Researcher: The target is a DUF177 domain-containing protein from Saprospirales, possibly just one domain of it: MKLRCAENSVRLRVSRSDLDRLDLEGRVQDRVGLPDGGSLVFALYLTEEAVDYQVHWRENTLSVGLPAAAGRSWIATDEVGLEERLPLPGGGALHLLVEKDFPCKHQPEVDRADTFTELAEKIQREE

The starting nanobody, numbered sequentially along its chain, is: DVQLQASGGGSVQAGGSLRLSCVASQNLSDGYVLGWYRQVPGSQRERVALIFKEVIRYAGSVEGRFTISRDNAKNSIYLQMNNLKPEDSAVYYCRAAGTRTYWGQGTQVTVSS

In silico complex, binder last:
């Protein structure tokens, strides 16, 4: 799973393996180990509560919660991703993107095997 | 709450066919992702097939051999398994997933070479 943060946005890109784990277990996470012994954890989970999208920062963990109905529909179809803007305290919004990872020409061969190659053509058509 | 009852497992020789059935205790509307999963002892449960509205998906290892279907009048989903291979041997589980997730109890499929 890949995390990108820029311009008050959070983007998670999930591999096939990540999506399968999210489907089966309702949660998937990755960890970035740091030289000082700390780590950054980022997670994607399905919430069975009838609530909006959630983003939490707690104990070096960035957790992104999808409403279960939206997440399961996204998992089940060829929809590339989900997008939402979450209001911030004091104004503005967090731009949240959760999407399936699709190959690019410079991607290592092993990473391509675990990506959504079928979605590359669909994305070209929608542009 | 939704209860799911899976059946139709058994023993068959390679190249054979089986049809699994899963009956729900209530109507499963278009709001549920319906699916079949399988598990070999010591391994993680894996998705075999799903159906959501008009969308049908298969695992690559079963595509062209397995067919998922539903009968809304009978609150049932099915898995037709053709050209069975020894690697298809597993416990098969049906699942209904919406705001909550419900699992069937499983049915054993054993394919001998």
């Amino acid at each position: 799973m890949k995390l990108r943060c820029a311009e008050n946005s959070v983007r998670l890109r999930v591999s096939r393996s990540d999506l399968d784990r999210l489907d089966l277990e309702g949660r998937v996470q990755d960890r970035v180990g740091l030289p000082d012994g700390g780590s950054l954890v980022f997670a994607l989970y399905l919430t069975e509560e009838a609530v909006d999208y959630q983003v939490h920062w707690r104990e070096n963990t960035l957790s992104v919660g999808l409403p279960a109905a939206a997440g399961r529909s996204w998992i089940a179809t060829d929809e590339v991703g989900l997008e939402e803007r979450l209001p911030l305290p004091g104004g503005g919004a967090l731009h949240l993107l959760v999407e399936k990872d699709f190959p690019c020409k410079h991607q290592p061969e092993v990473d391509r095997a675990d990506t959504f190659t079928e979605l590359a053509e669909k994305i070209q058509r929608e542009e | 709450d939704v209860q799911l009852q899976a059946s139709g497992g058994g023993s068959v020789q390679a190249g054979g066919s089986l049809r699994l059935s899963c009956v729900a205790s209530q109507n499963l509307s278009d709001g549920y992702v319906l699916g079949w999963y399988r598990q070999v002892p010591g391994s993680q449960r894996e998705r075999v097939a799903l159906i959501f509205k008009e969308v049908i998906r298969y695992a690559g290892s079963v595509e062209g051999r397995f067919t998922i279907s539903r009968d809304n009048a009978k609150n049932s989903i099915y898995l037709q398994m053709n050209n069975l291979k020894p690697e298809d041997s597993a416990v098969y589980y049906c699942r209904a997933a919406g705001t909550r997730t419900y699992w069937g109890q499983g049915t054993q499929v054993t394919v001998s070479s």

Modeller: All the structures and binding outcomes here are computed, and none comes from a measurement.

Researcher: What happens with V33G in CDR1 and R57K in CDR2 together?

Modeller: The calculation strongly disfavors the pair and finds no reliable binding arrangement. In the starting design, the binder's Val33 rests against the target's helical Arg72 and Ala76, while Arg57 only grazes target Ala76, Thr77 and Asp78. Glycine removes a packing side chain and lysine shortens a charged one, but their effects can't be separated.

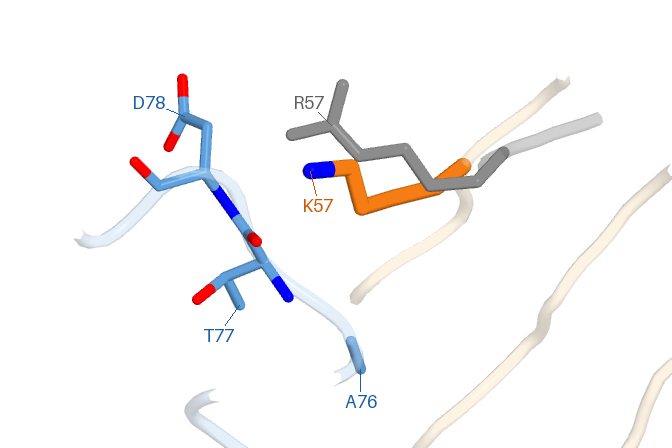
R57K near target Ala76, Thr77 and Asp78, with the old side chain gray, the new one orange and target residues blue. In every panel, a dashed line is a polar contact in that particular model; only those that persist from model to model count as bonds in the text.

Researcher: What about L50D in CDR2?

Modeller: It is predicted to be very harmful. The binder's Leu50 lies against target Ala76, and with aspartate the complex becomes uncertain. An alanine methyl offers a carboxylate nothing to pair with, so the likely cost is putting a charge into a nonpolar contact.

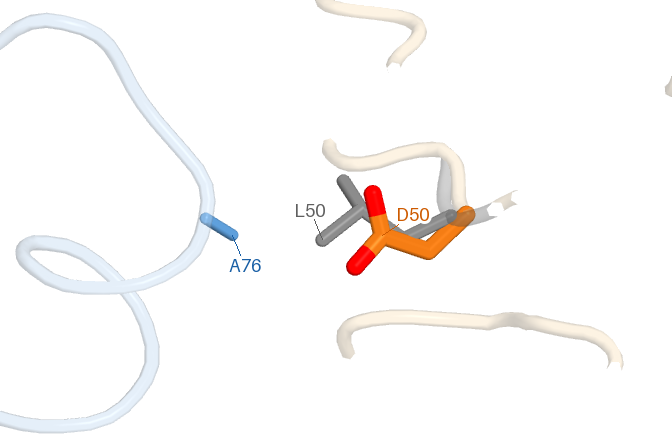
L50D beside target Ala76.

Researcher: And V55R, in the same loop?

Modeller: This swap is heavily disfavored. The binder's Val55 only brushes target Ala76 and Thr77, yet the arginine variant has no dependable placement. A long, charged side chain may fit poorly there, though such light contacts don't explain so large a loss.

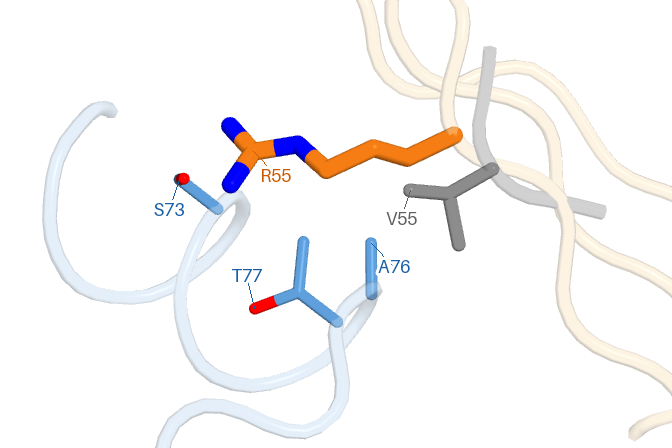
V55R with target Ser73, Ala76 and Thr77.

Researcher: How does T99M in CDR3 fare?

Modeller: It is predicted to be harmless but no real help, so the start remains the running best. Threonine and methionine both just skim target Glu48, Ala68 and Ala69. The longer side chain apparently finds nothing more to hold.

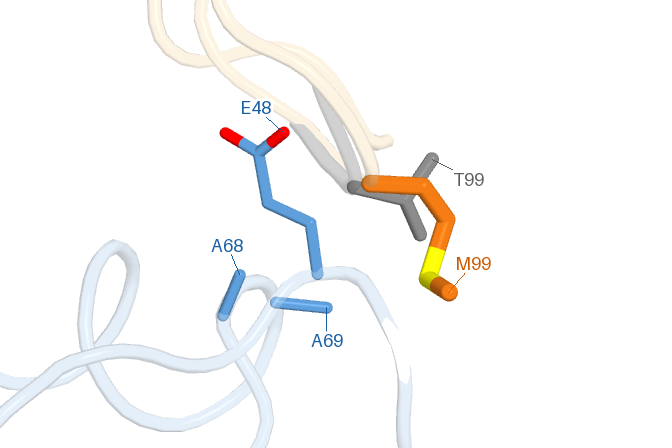
T99M near target Glu48, Ala68 and Ala69.

Researcher: What does T101V do, also in CDR3?

Modeller: The calculation favors it, and it becomes the running best. The binder's Thr101 hydrogen-bonds to target Arg72, whereas valine, similar in shape but lacking the hydroxyl, hardly meets that residue. Other contacts appear: the binder's Gly98 backbone hydrogen-bonds to Arg72, its Thr99 settles against target Glu48, and its Arg95 against target Asp23. Giving up one bond may let the loop sit better as a whole.

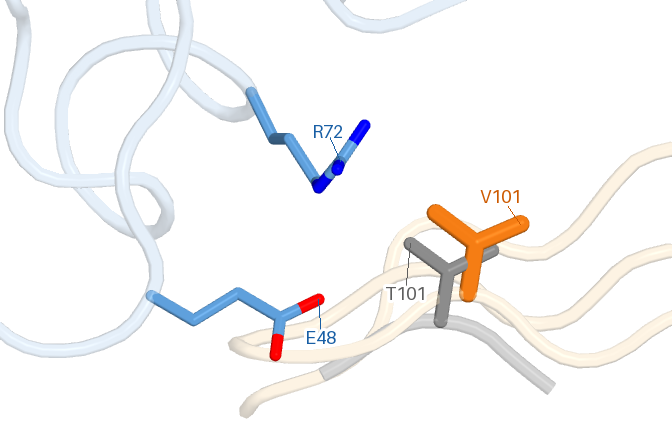
T101V with target Glu48 and Arg72.

Researcher: With Val101 carried forward, what about F52I in CDR2?

Modeller: The prediction is that it does serious harm. The binder's Phe52 covers target Ser73, Ala76 and Thr77, where a helix runs into a loop, and isoleucine leaves no convincing complex. Both are hydrophobic, so the flat ring may matter more than greasiness.

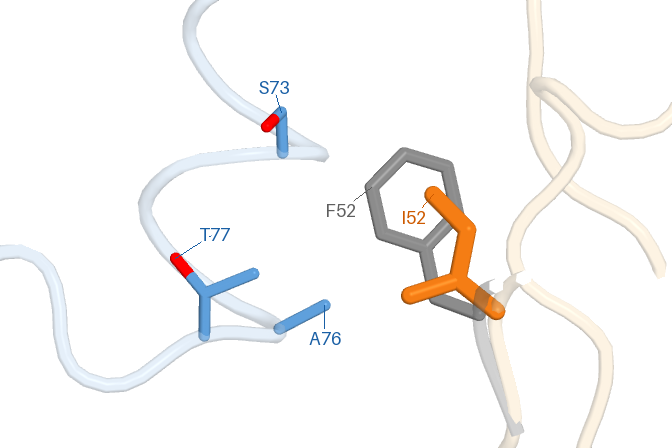
F52I laid onto the earlier design's pose, beside target Ser73, Ala76 and Thr77.

Researcher: Suppose CDR3 takes A97D and R100Y together.

Modeller: That variant is strongly disfavored, and its position on the target is unresolved. In the running best, the binder's Ala97 sits against target Arg72, and Arg100 lies along the target's loop residue Glu48, forming a salt bridge. Tyrosine can't keep that charge pair, and aspartate may crowd a small site despite the nearby positive charge. Either could be responsible.

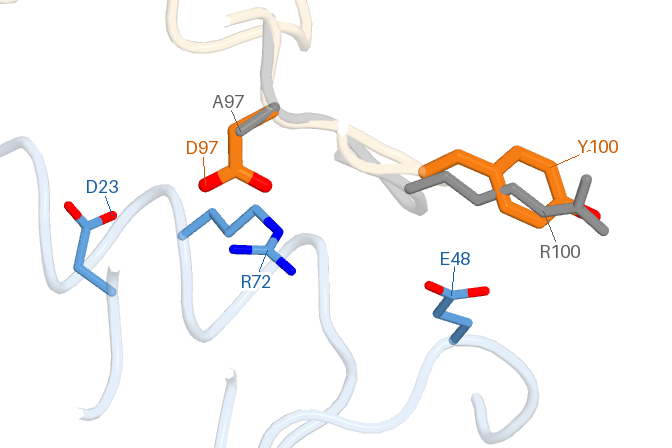
A97D and R100Y laid onto the earlier design's pose, with target Asp23, Glu48 and Arg72.

Researcher: And E54K in CDR2 with G98L in CDR3?

Modeller: Together they are predicted to be helpful, giving a new running best. Binder position 54 has no consistent target contact as glutamate or lysine. Leu98 keeps glycine's backbone hydrogen bond to target Arg72, while the binder's Thr99 stops resting on Glu48. These contacts don't explain the gain. Leucine may restrain the loop, or lysine may suit a target with many acidic residues, but neither swap can be credited alone.

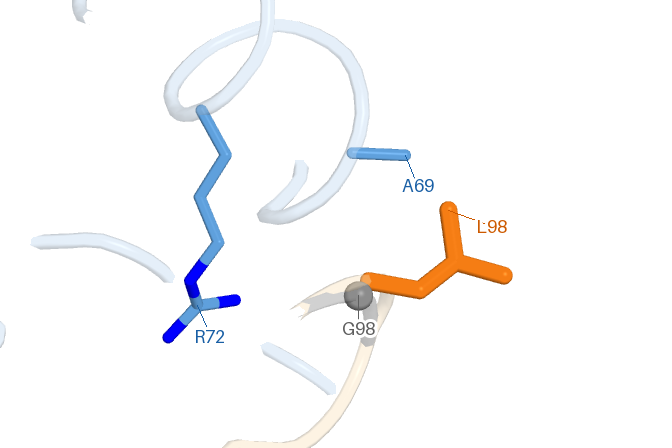
G98L beside target Ala69 and Arg72.

Researcher: Keeping Lys54 and Leu98 in the running best, how does it respond to L50F plus L98F?

Modeller: The calculation disfavors this by a wide margin. Phe50 meets target Ala76 as leucine does, and Phe98 keeps the backbone bond to Arg72 while adding contact with target Ala69. The contacts reveal no cause, though two rigid rings may be hard to accommodate against the helix.

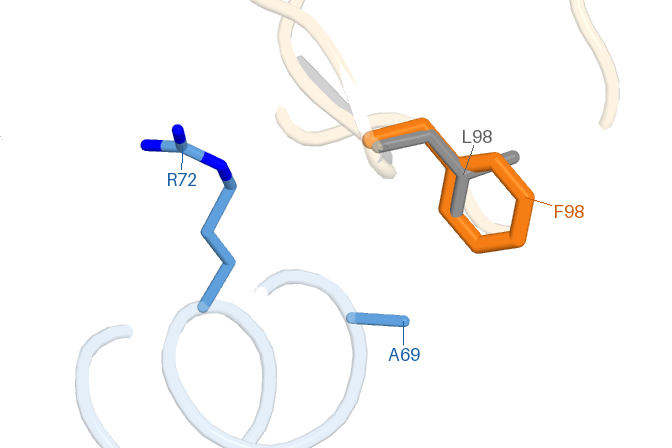
L98F beside target Ala69 and Arg72.

Researcher: What about R95Q in CDR3?

Modeller: A large loss is predicted. The binder's Arg95 holds the target's helical Asp23 through a salt bridge, a hydrogen bond to its backbone and close packing. Glutamine would remove the like-charge encounter with target Arg72, but it is shorter and neutral, and no trustworthy complex emerges. The grip on Asp23 seems to outweigh any repulsion.

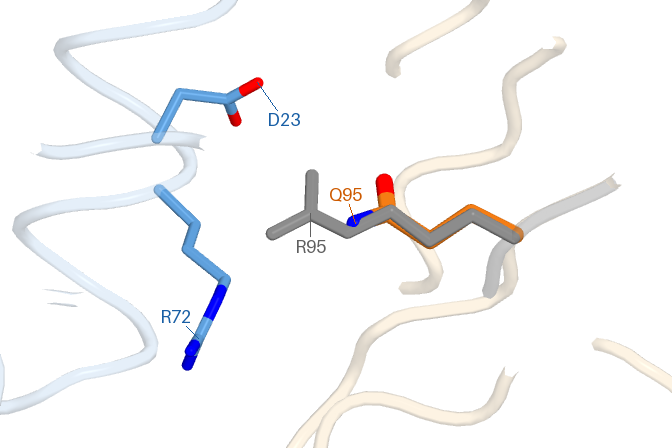
R95Q laid onto the earlier design's pose, with target Asp23 and Arg72.

Researcher: How do R100G and V101Y do as a pair?

Modeller: They are sharply disfavored, with no settled binding mode. The binder's Arg100 leans on target Glu48, and Val101 just brushes Arg72. Glycine removes that support and loosens the backbone, while tyrosine needs much more room than valine. Both variants that replace Arg100 fare poorly, but each carries a second swap.

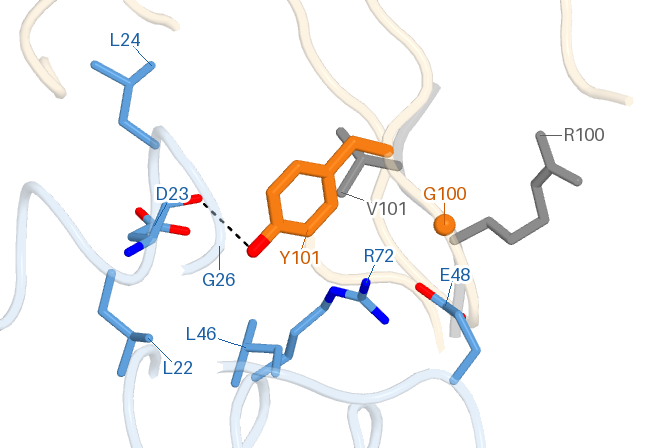
R100G and V101Y amid target residues including Asp23, Leu24, Glu48 and Arg72.

Researcher: What does R95W give?

Modeller: Tryptophan is predicted to be very harmful, leaving the docking uncertain. It offers plenty of surface but can't reproduce arginine's salt bridge to target Asp23. Together with the glutamine result, this suggests that the site needs arginine's charge and reach.

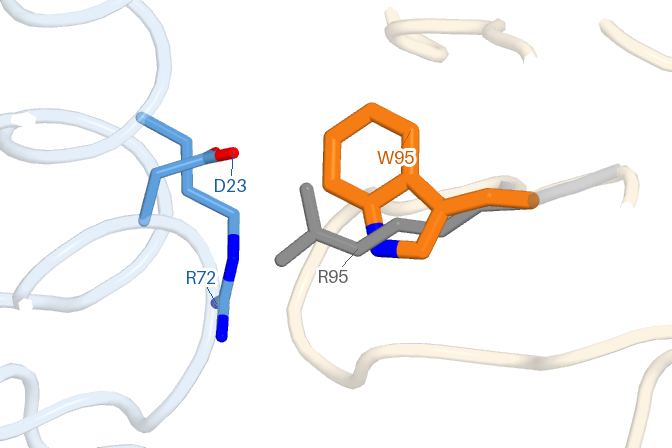
R95W laid onto the earlier design's pose, with target Asp23 and Arg72.

Researcher: And R57F in CDR2?

Modeller: The calculation comes down heavily against it and can't place the binder reliably. The binder's Arg57 has only glancing contact with target Ala76, Thr77 and Asp78, which doesn't account for the size of the effect. Its charge may complement Asp78 from a distance, but lysine also has that charge, and its variant with V33G is disfavored too.

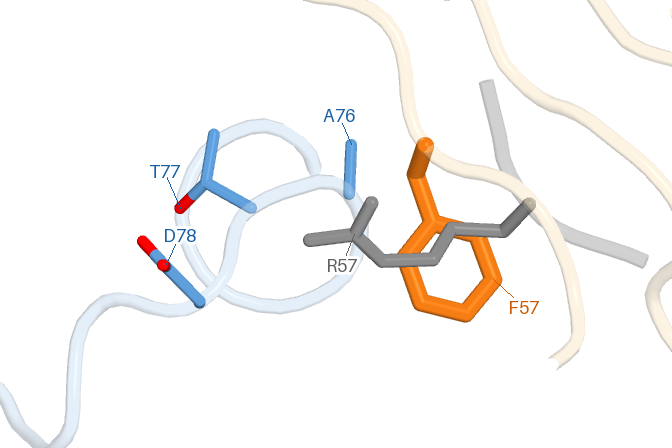
R57F near target Ala76, Thr77 and Asp78.

Researcher: What happens with F52H?

Modeller: It is predicted to be roughly neutral, and the running best keeps Phe52. Histidine still lies against target Ser73 and Ala76, losing the packing with Thr77 but adding a hydrogen bond to Ser73. The binder's Leu98 also gains contact with Ala69. Set beside isoleucine, this suggests that a flat ring suits the site, even a polar one.

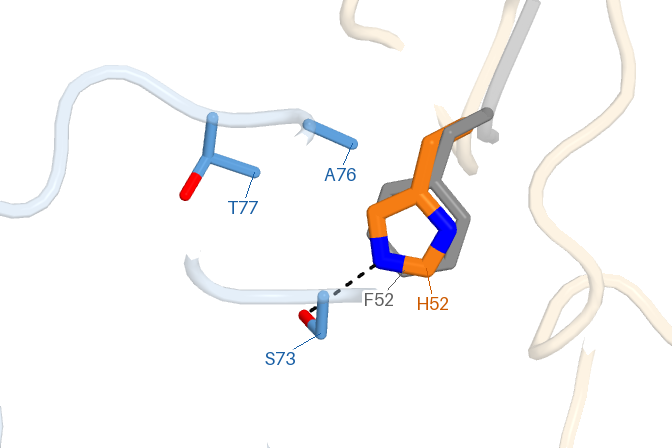
F52H with target Ser73, Ala76 and Thr77.

Researcher: How about V33I combined with T99M?

Modeller: This pair is disfavored. Ile33 touches target Arg72 and Ala76, as valine does. The binder's Thr99 has a backbone hydrogen bond to Arg72 in the running best, while Met99 lacks it and rests against Glu48. Losing that bond or crowding position 33 could be the cost. T99M is neutral in the starting design, but the loop has since changed, so the blame can't simply go to V33I.

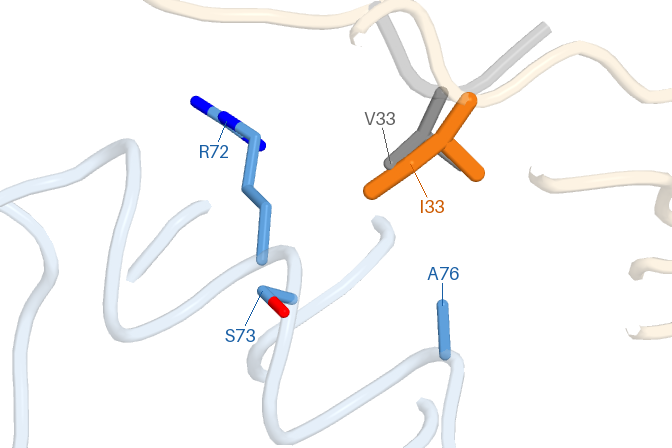
V33I beside target Arg72, Ser73 and Ala76.

Researcher: What does L50F do by itself?

Modeller: It is predicted to be harmful, though less so than when paired with L98F. The ring contacts target Ala76 just as leucine does, so its bulk brings no new partner and perhaps a poorer fit. The comparison suggests that Phe98 adds its own penalty in the pair.

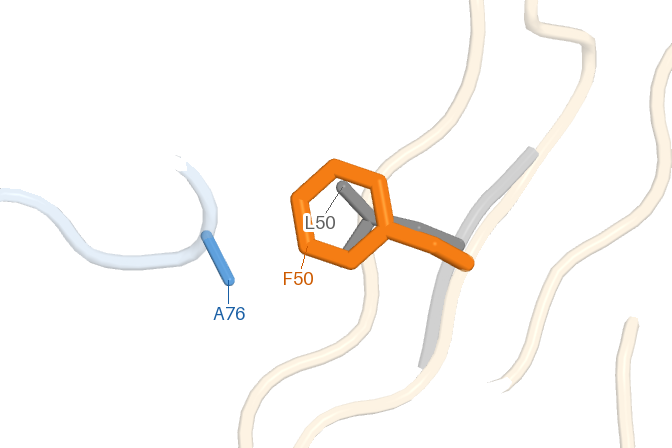
L50F beside target Ala76.

Researcher: And A97Q in CDR3?

Modeller: Glutamine is strongly disfavored and yields no credible complex. The binder's Ala97 now makes only faint contact with target Arg72, but that needn't mean there is spare room. A longer side chain may disturb the neighboring backbone bonds to Arg72.

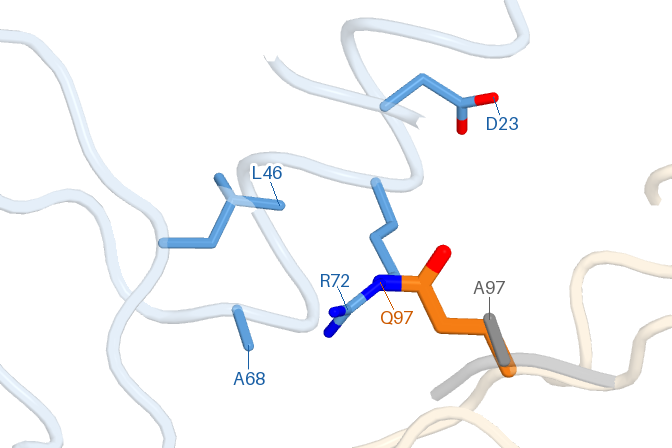
A97Q laid onto the earlier design's pose, with target Asp23, Leu46, Ala68 and Arg72.

Researcher: What about A97S with L98Y?

Modeller: The predicted harm is large. Ser97 grazes target Arg72 as alanine does, and Tyr98 keeps the backbone bond while reaching target Ala69. Elsewhere, the binder's framework Gln44 loses its hydrogen bond to target Glu25, hinting at a shift across the interface. This echoes the Phe98 variant, though neither isolates the ring's effect.

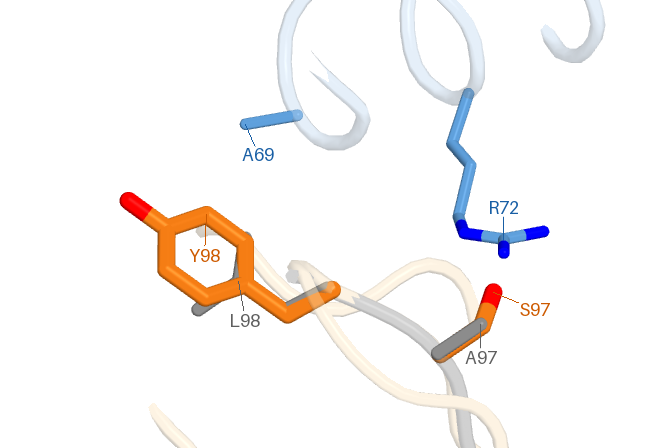
A97S and L98Y near target Ala69 and Arg72.

Researcher: Which design comes out best overall?

Modeller: The one carrying T101V, E54K and G98L. The calculation favors it greatly over the start, with moderate confidence in the interface. Its sequence is: DVQLQASGGGSVQAGGSLRLSCVASQNLSDGYVLGWYRQVPGSQRERVALIFKKVIRYAGSVEGRFTISRDNAKNSIYLQMNNLKPEDSAVYYCRAALTRVYWGQGTQVTVSS

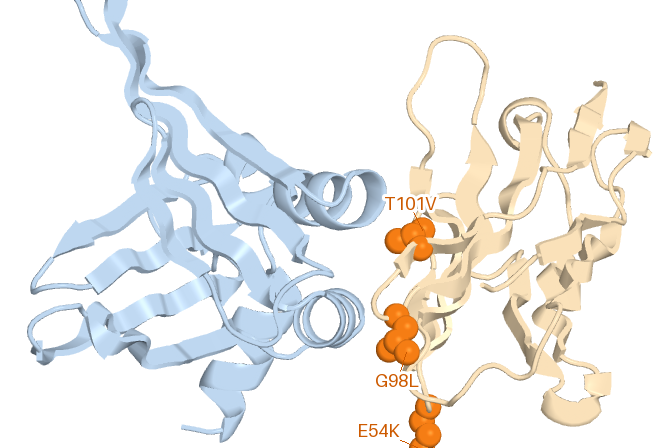
The whole final complex, with the target pale blue, the binder pale orange and side chains that differ from the start as orange spheres.

Researcher: So what does this target want from a binder?

Modeller: The predictions favor a binder that holds two helical patches. At the first, binder Arg95 and framework Arg47 form salt bridges to target Asp23, and Tyr37 hydrogen-bonds to it. Binder Tyr37, Arg45 and Trp103 surround target Leu24, and Gln44 bonds to Glu25. No variant changes these framework residues, so their importance is inferred from contacts alone.

At the second patch, around target Arg72 and Ala76, the predictions favor modest nonpolar side chains, with valine at binder position 33, leucine at 50 and a flat phenylalanine or histidine ring at 52. In CDR3, they favor a small Ala97, Val101, and backbone bonds from Leu98 and Thr99 to target Arg72, with Arg100 against Glu48. Lys54 and Leu98 have support only as a pair.

They disfavor replacing binder Arg95, putting aspartate or phenylalanine at 50, enlarging 97 and, less certainly, putting rings at 98. Light contact doesn't make a position free to change, as the predicted losses from V55R and R57F show.